# A nanobody against an EthD family reductase

The target was an EthD family reductase from a Chloroflexota bacterium.

Target sequence: MVKLIVLLRTGARPPQYEEGYNHFLMLLEKLPGIRKKAVNSVYSGPGGLMPYRTVIEVYFDDRAALEAALTSEAGVEAGNALFNFAGPDAITLFADVMEEAFDGPDAAAPLD

Starting nanobody: EVQLVESGGGLVQAGGSLRLSCVASGITLSNRQLAWYRQPPGNERDWVATITELFTFYADSVKGRFTVSRDNAKNTLYLQMNSLEPEDTATYYCWDQANRIWGQGTLVTVSS

In silico complex, binder last:
Amino acid sequence: MVKLIVLLRTGARPPQYEEGYNHFLMLLEKLPGIRKKAVNSVYSGPGGLMPYRTVIEVYFDDRAALEAALTSEAGVEAGNALFNFAGPDAITLFADVMEEAFDGPDAAAPLD
Amino acid sequence: EVQLVESGGGLVQAGGSLRLSCVASGITLSNRQLAWYRQPPGNERDWVATITELFTFYADSVKGRFTVSRDNAKNTLYLQMNSLEPEDTATYYCWDQANRIWGQGTLVTVSS
């Protein structure tokens, strides 16, 4: 599994920022091959410092799926929306995901 | 000392072409998230194009006419501008996301 990570800096918000942000979130849901979207609102940091108050994570099966999604019409539209409303305050990262699930003792096998 | 220096601006007739350069010193541009912005006279700085390690994105107003690229051997970011219109008149700036540094700008004037 791989993911796109978007970091949005904390800072001044011009009047159209919130509309652009909400539009971007909507566009991410239309990405082909998307498996999961997580929007993280940071609530605490060391000494109250939160340079990135919003962290967005978007999951795909593999690097080829992520590349196909971001080069698609939907992906180009989402990237253009991101850089248009957030500009210098947006950082994009791409990560390989190693994930382990830890279930409680009562976790059951899937039923038919 | 990290510096970005733009060049290649000038006066050009509508329909013409220019190539802007942004030369970096004190950093290596390879694999960085870099961008071009422009500030039209009397207006705010607008996003033009972004290049990441894997992808490029363009504002709707320049899509199909402008191309962002990077030459790692020359440590230089480029903006190829074709089919220029009077609305493209602006001071053009390069931006390095990691260091949050602007260049000094280069003026492009497109005459009708």

Numbering runs sequentially along each chain, not by an antibody scheme. All structures and outcomes here are a model's predictions, unverified by measurement.

The starting nanobody lay across a helical surface and a neighbouring strand. Its Q33, W47, T50 and F57 surrounded the target's F83, with Q33 also hydrogen-bonding to target A90 and T92. Binder Y37, W95 and W102 gathered around target P88, while F55 in CDR2 and R100 in CDR3 reached further out. All edits were to the binder.

## 1. F57K, Y58F and R100Y

The edits were F57->K, Y58->F and R100->Y. F57 had rested on target V76, G79 and F83, and the backbone of Y58 had hydrogen-bonded to N80. R100 had bonded to target D89 and the P88 backbone while lying against the like-charged R9.

The predicted verdict was strongly detrimental. No reliable pose emerged, so the cause was unclear, though a charge on a nonpolar patch and a lost salt bridge were both plausible.

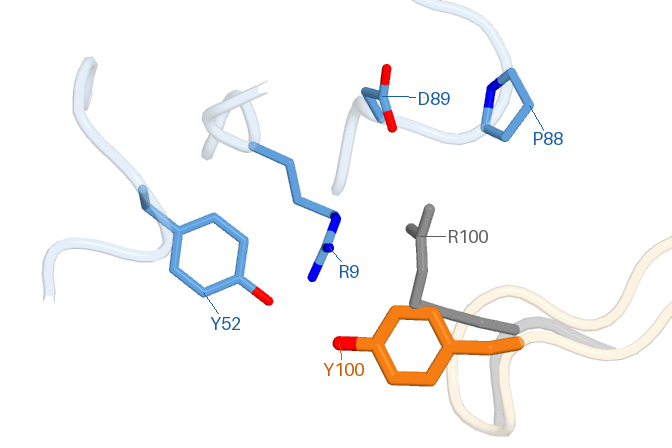
R100->Y overlaid on the earlier pose near target R9, Y52, P88 and D89, with the old side chain gray, the new orange and the target blue. Here and below, any dashes link polar atoms that lie close in one sampled model; some don't hold up in repeat predictions, and the text doesn't count them.

## 2. L54T, F55Y and R100G

L54->T and F55->Y accompanied R100->G, which removed the partner of target D89. L54 had grazed target F94, and F55 had covered L66, E67, L70, T71 and F94.

Predicted binding fell steeply. T54 and G100 made no lasting contact, Y55 missed L66, and binder Q97 lost its hydrogen bond to P88. The damage probably came from several losses together.

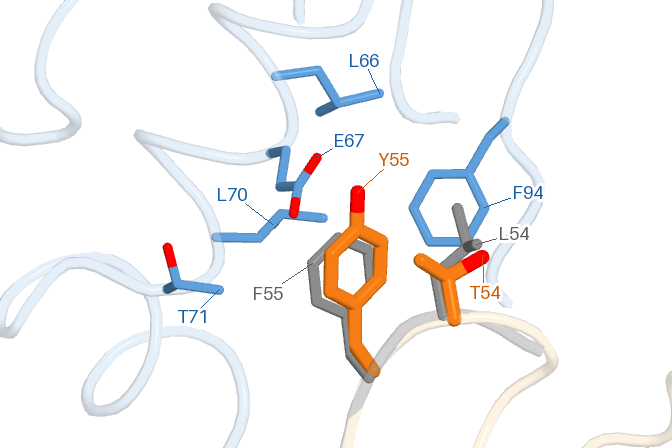
F55->Y and L54->T beside target L66, E67, L70, T71 and F94.

## 3. F57Y

F57->Y added a hydroxyl to the ring lying on target V76, G79 and F83.

The modelled complex was about as tight as before, and the edit was not kept. Y57 exchanged V76 for N80, while binder Q33 and F55 shed some contacts. Retaining a six-membered ring apparently sufficed.

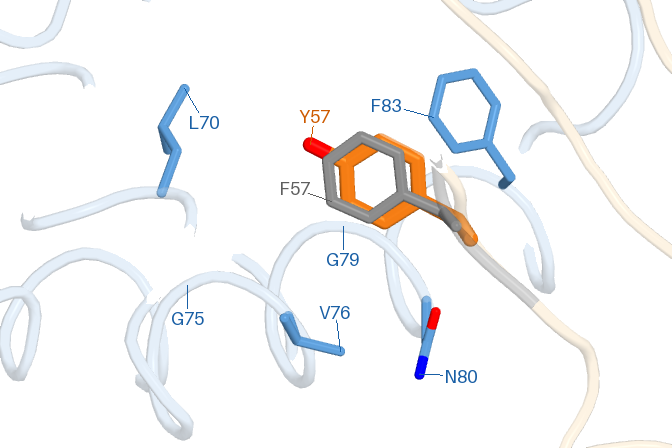
F57->Y among target V76, G79, N80 and F83.

## 4. R100P

R100->P replaced the arginine that touched target R9, P88 and D89.

The edit pushed predicted binding downward. Proline only brushed R9, although binder Q97 gained a hydrogen bond to the A90 backbone. Arginine's bonds to D89 and P88 were probably worth more than any repulsion from R9.

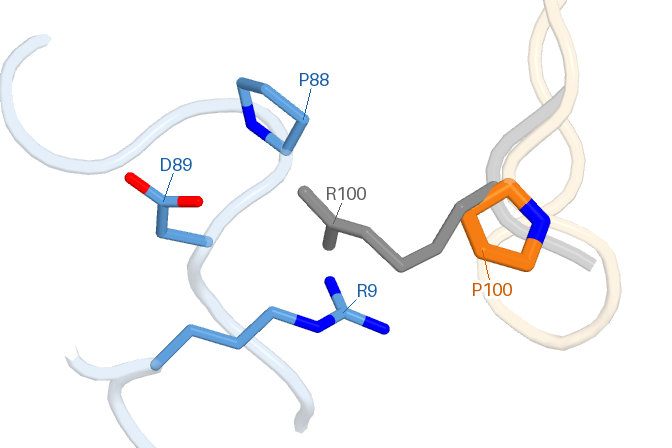
R100->P near target R9, P88 and D89.

## 5. F55S

F55->S removed the ring spanning target L66, E67, L70, T71 and F94.

The computed verdict was beneficial, and this became the working design. Serine merely skimmed V76, but binder L54 now settled against E67, L70 and F94. The leucine seemed to have taken over much of the vacated patch.

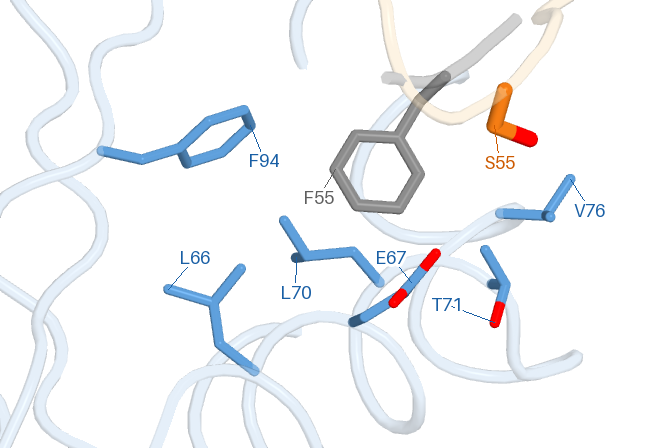
F55->S with target L66, E67, L70, T71, V76 and F94.

## 6. T52V, L54K and Q97A

The edits were T52->V, L54->K and Q97->A. T52 had grazed target F83, L54 had lain on E67, L70 and F94, and Q97 had touched I91 and hydrogen-bonded to P88.

Predicted binding went up, and all three were carried forward. V52 nestled against F83 and F94, binder E53 reached F94, and K54 formed a salt bridge with E67, while A97 hardly met I91. Nonpolar packing and charge pairing could each have helped.

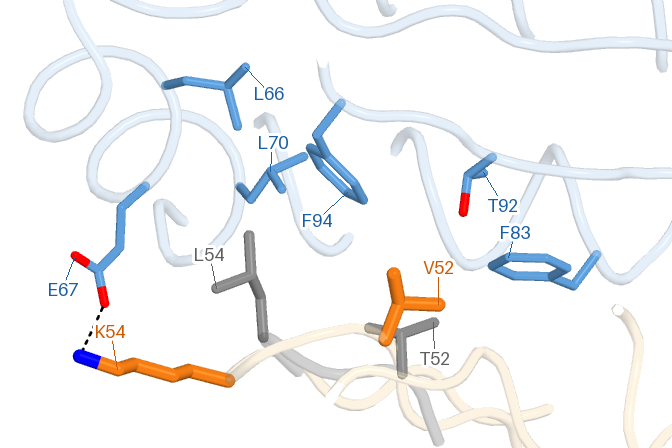
L54->K and T52->V near target E67, L70, F83 and F94.

## 7. K54R, F57W and R100E

K54->R and R100->E altered the partners of target E67 and D89, while F57->W enlarged the ring on V76, G79, N80 and F83.

The modelled complex was much weaker. W57 added a hydrogen bond to the G75 backbone and E100 paired with R9, but both earlier salt bridges vanished and binder V52 left F83. The new bonds apparently could not compensate.

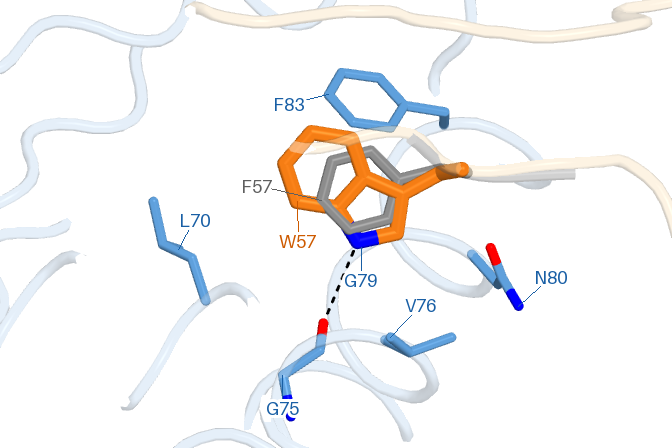
F57->W among target G75, V76, G79, N80 and F83.

## 8. S55P and A97L

S55->P and A97->L changed two lightly engaged residues, the first near target L70 and T71, the second near I91.

The pair pushed predicted binding downward. P55 remained peripheral, while L97 pressed on D89 and I91. Binder W95 and R100 gained hydrogen bonds, but Y37 lost target G87 and R100 left R9. Leucine may have displaced its neighbours, or proline strained CDR2.

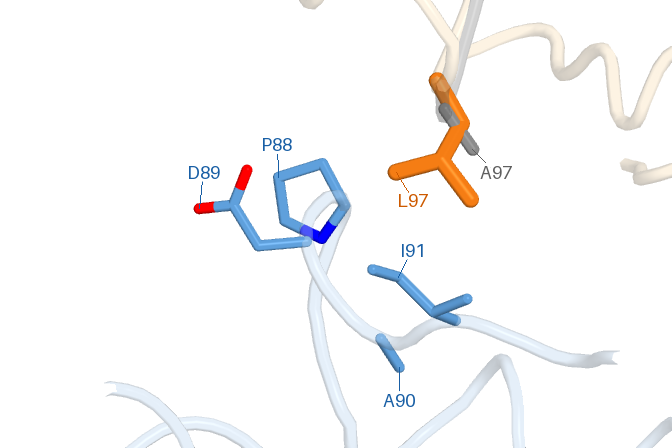
A97->L beside target P88, D89, A90 and I91.

## 9. Q33M, T50I and S55Q

Q33->M, T50->I and S55->Q came together. Q33 and T50 had flanked target F83, with Q33 also bonding to A90 and T92, and S55 had skimmed L70 and T71.

The predicted verdict was severely detrimental, with no dependable pose. Methionine could not reproduce glutamine's hydrogen bonding, a plausible but unisolated cause.

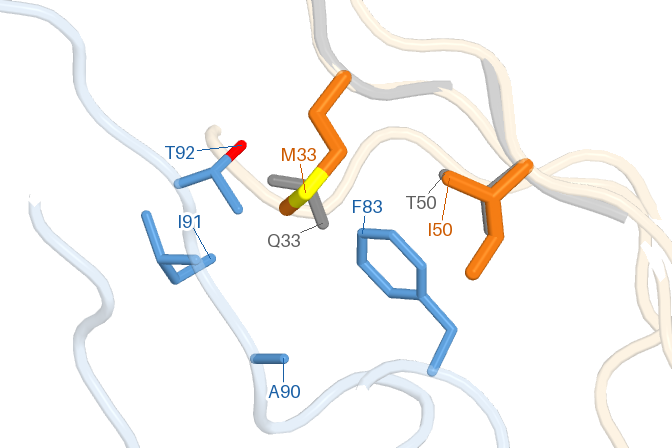
Q33->M and T50->I overlaid on the earlier pose near target F83, A90, I91 and T92.

## 10. A97S

A97->S added a hydroxyl to a residue in faint contact with target I91.

Predicted binding stayed about level, and alanine remained. Serine only brushed A90 and I91, apparently finding no hydrogen-bond partner on the target.

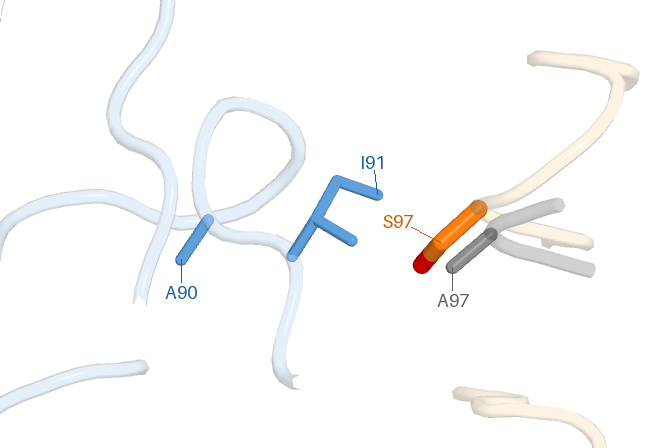
A97->S beside target A90 and I91.

## 11. F57L

F57->L put a branched aliphatic side chain in place of the ring on target V76, G79, N80 and F83.

The complex was predicted to be far weaker, and its pose was uncertain. Hydrophobicity alone seemed insufficient. A flat ring probably suited the shallow helix surface at G79, where the target has no side chain.

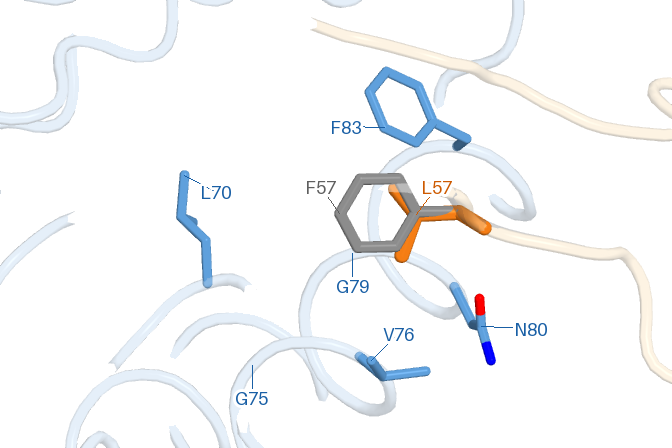
F57->L overlaid on the earlier pose near target V76, G79, N80 and F83.

## 12. Q33E and A97N

Q33->E changed the amide bonded to target A90 and T92, and A97->N enlarged the residue near I91.

These edits pushed predicted binding sharply downward. E33 kept F83 and T92 but lost A90, while N97 made only glancing contacts. Glutamate cannot normally donate a hydrogen bond to a backbone carbonyl, and burying its charge may have added to the cost.

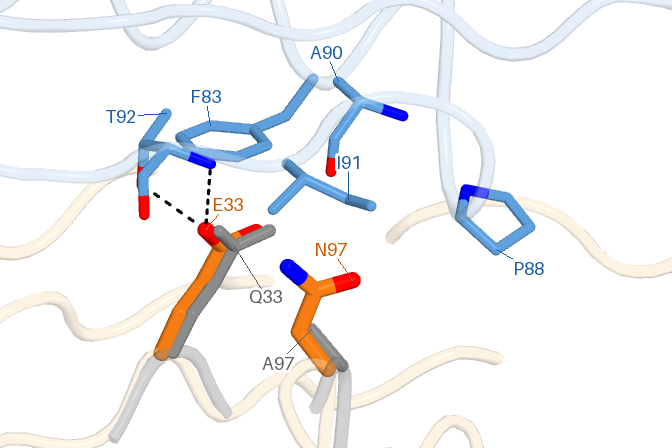
Q33->E and A97->N near target F83, P88, A90, I91 and T92.

## 13. T50V, K54N and R100W

T50->V altered a neighbour of target F83, while K54->N and R100->W replaced the partners of E67 and D89.

The computed verdict was heavily detrimental, and no trustworthy pose was found. Removing both salt bridges was a likely contributor.

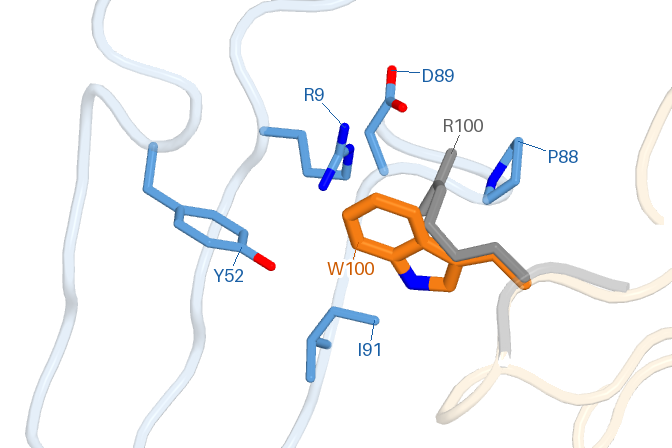
R100->W overlaid on the earlier pose near target R9, Y52, P88, D89 and I91.

## 14. S55K, T56F and F57W

The edits were S55->K, T56->F and F57->W. S55 had grazed target L70 and T71, T56 had grazed V76, and F57 had covered V76, G79, N80 and F83.

Predicted binding went down. K55 took the E67 salt bridge from K54, F56 found no stable partner, and W57 again bonded to G75. Binder Q33 and V52 both lost F83, suggesting that the larger ring crowded that site.

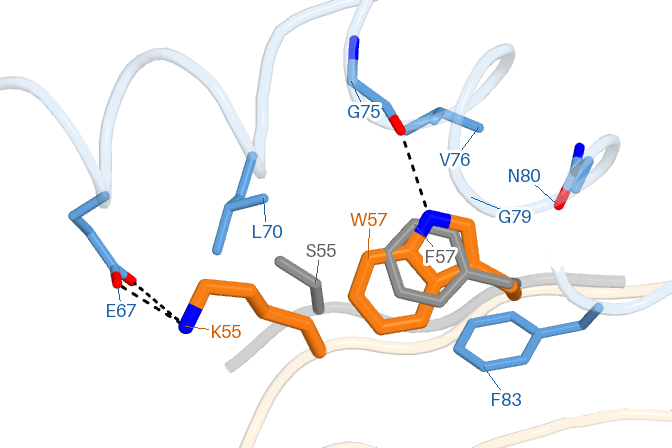
F57->W and S55->K near target E67, L70, G75, V76 and F83.

## 15. L29V and S55F

L29->V changed a CDR1 residue without lasting target contact, and S55->F restored the original ring where serine had skimmed target L70 and T71.

The modelled complex was tighter, and this became the working design. F55 regained L66, E67, L70, T71 and F94, although binder V52 left F83. V29 stayed off the target, but an indirect contribution remained possible. Removing F55 had helped earlier, so context probably mattered: L54 could compete for this patch, whereas K54 left it free.

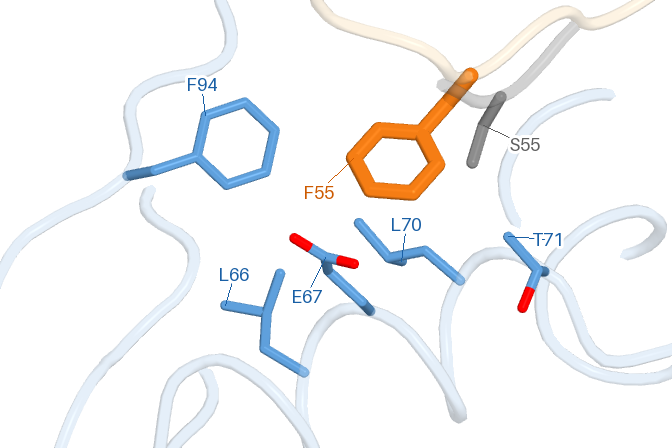
S55->F against target L66, E67, L70, T71 and F94.

## 16. E53A and Y58Q

E53->A shortened a side chain resting on target F94, and Y58->Q changed the residue whose backbone bonded to N80.

The pair left predicted binding essentially unmoved and was not kept. A53 scarcely reached F94, while Q58 preserved the backbone bond. Neither original side chain appeared essential.

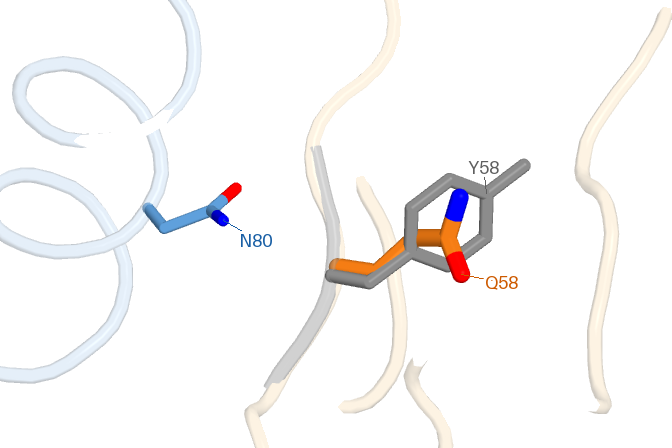
Y58->Q beside target N80.

## 17. Q33E, V52T and F55M

The edits were Q33->E, V52->T and F55->M. Q33 had bonded to target A90 and T92, V52 had touched F94, and F55 had filled the patch around L70.

The predicted verdict was strongly detrimental. E33 lost its hydrogen bonds, T52 disengaged, and M55 reached only T71 and V76. Binder W102 gained P88, but E53 lost F94 and Y37 its bond to G87. Polar anchoring and nonpolar packing probably both suffered.

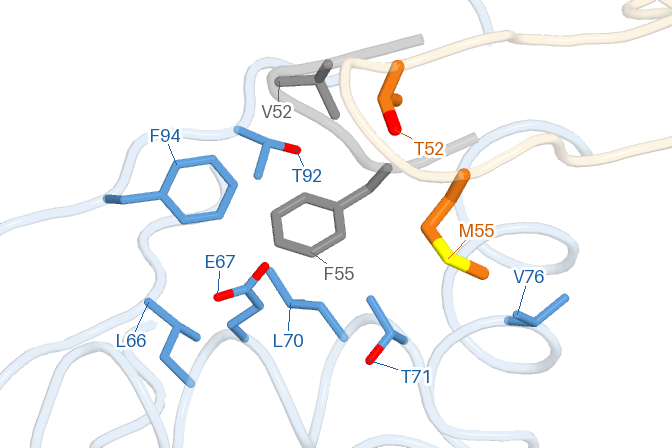
F55->M and V52->T near target L70, T71, V76, T92 and F94.

## 18. F55R

F55->R put a positive charge in place of the ring on target L66, E67, L70, T71 and F94.

Predicted binding fell. R55 touched L70 and paired with E67, but K54 lost that salt bridge. The edit apparently sacrificed broad packing merely to relocate a charge pair.

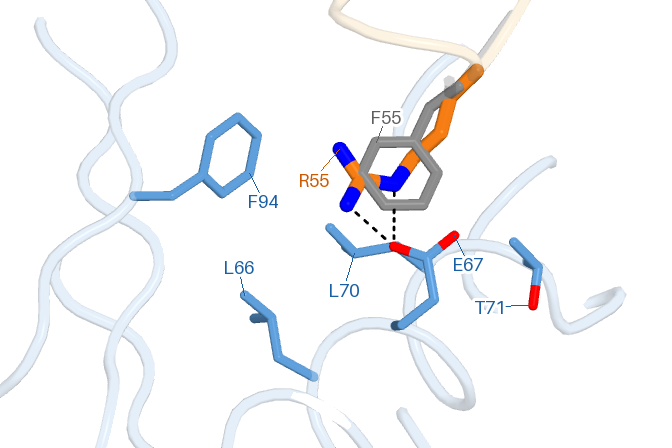
F55->R beside target L66, E67, L70, T71 and F94.

## What this target wants from a binder

The best design overall was design 15, carrying L29->V, T52->V, L54->K and Q97->A. It was predicted to bind far better than the start, with a confidently modelled interface.

Final nanobody: EVQLVESGGGLVQAGGSLRLSCVASGITVSNRQLAWYRQPPGNERDWVATIVEKFTFYADSVKGRFTVSRDNAKNTLYLQMNSLEPEDTATYYCWDAANRIWGQGTLVTVSS

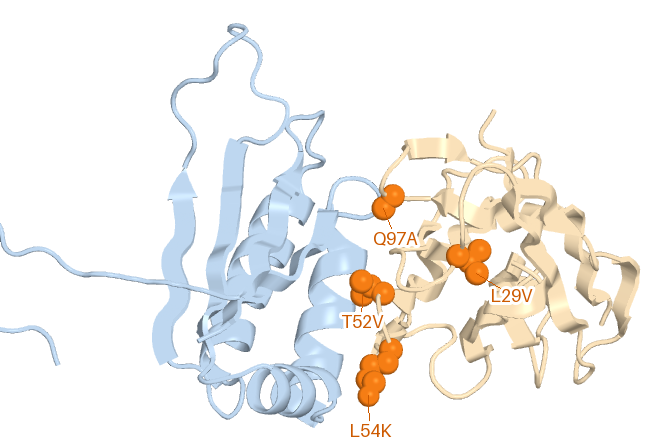
The final complex, with the target pale blue, the binder pale orange and side chains differing from the start as orange spheres.

The predictions favored a phenylalanine-sized ring at binder position 57, lying over target G79 and F83. Tyrosine was tolerated, leucine was not, and tryptophan appeared only in designs predicted to be weaker. They also favored glutamine at 33 for its hydrogen bonds to target A90 and T92. Binder W47 and T50 completed the packing around F83, and Y37 and W95 held P88, though none was tested alone.

Toward the edges, the predictions favored arginine at 100 for target D89 and lysine at 54 for E67. Alongside that lysine, they preferred phenylalanine at 55 for the patch around L70, with valine at 52 against F94. Position 97 did well with a small side chain, and positions 53 and 58 seemed permissive.

The changes to avoid, on these predictions, were an acid at 33, loss of the ring at 57, removal of R100, and a second positive charge at 55 competing for target E67.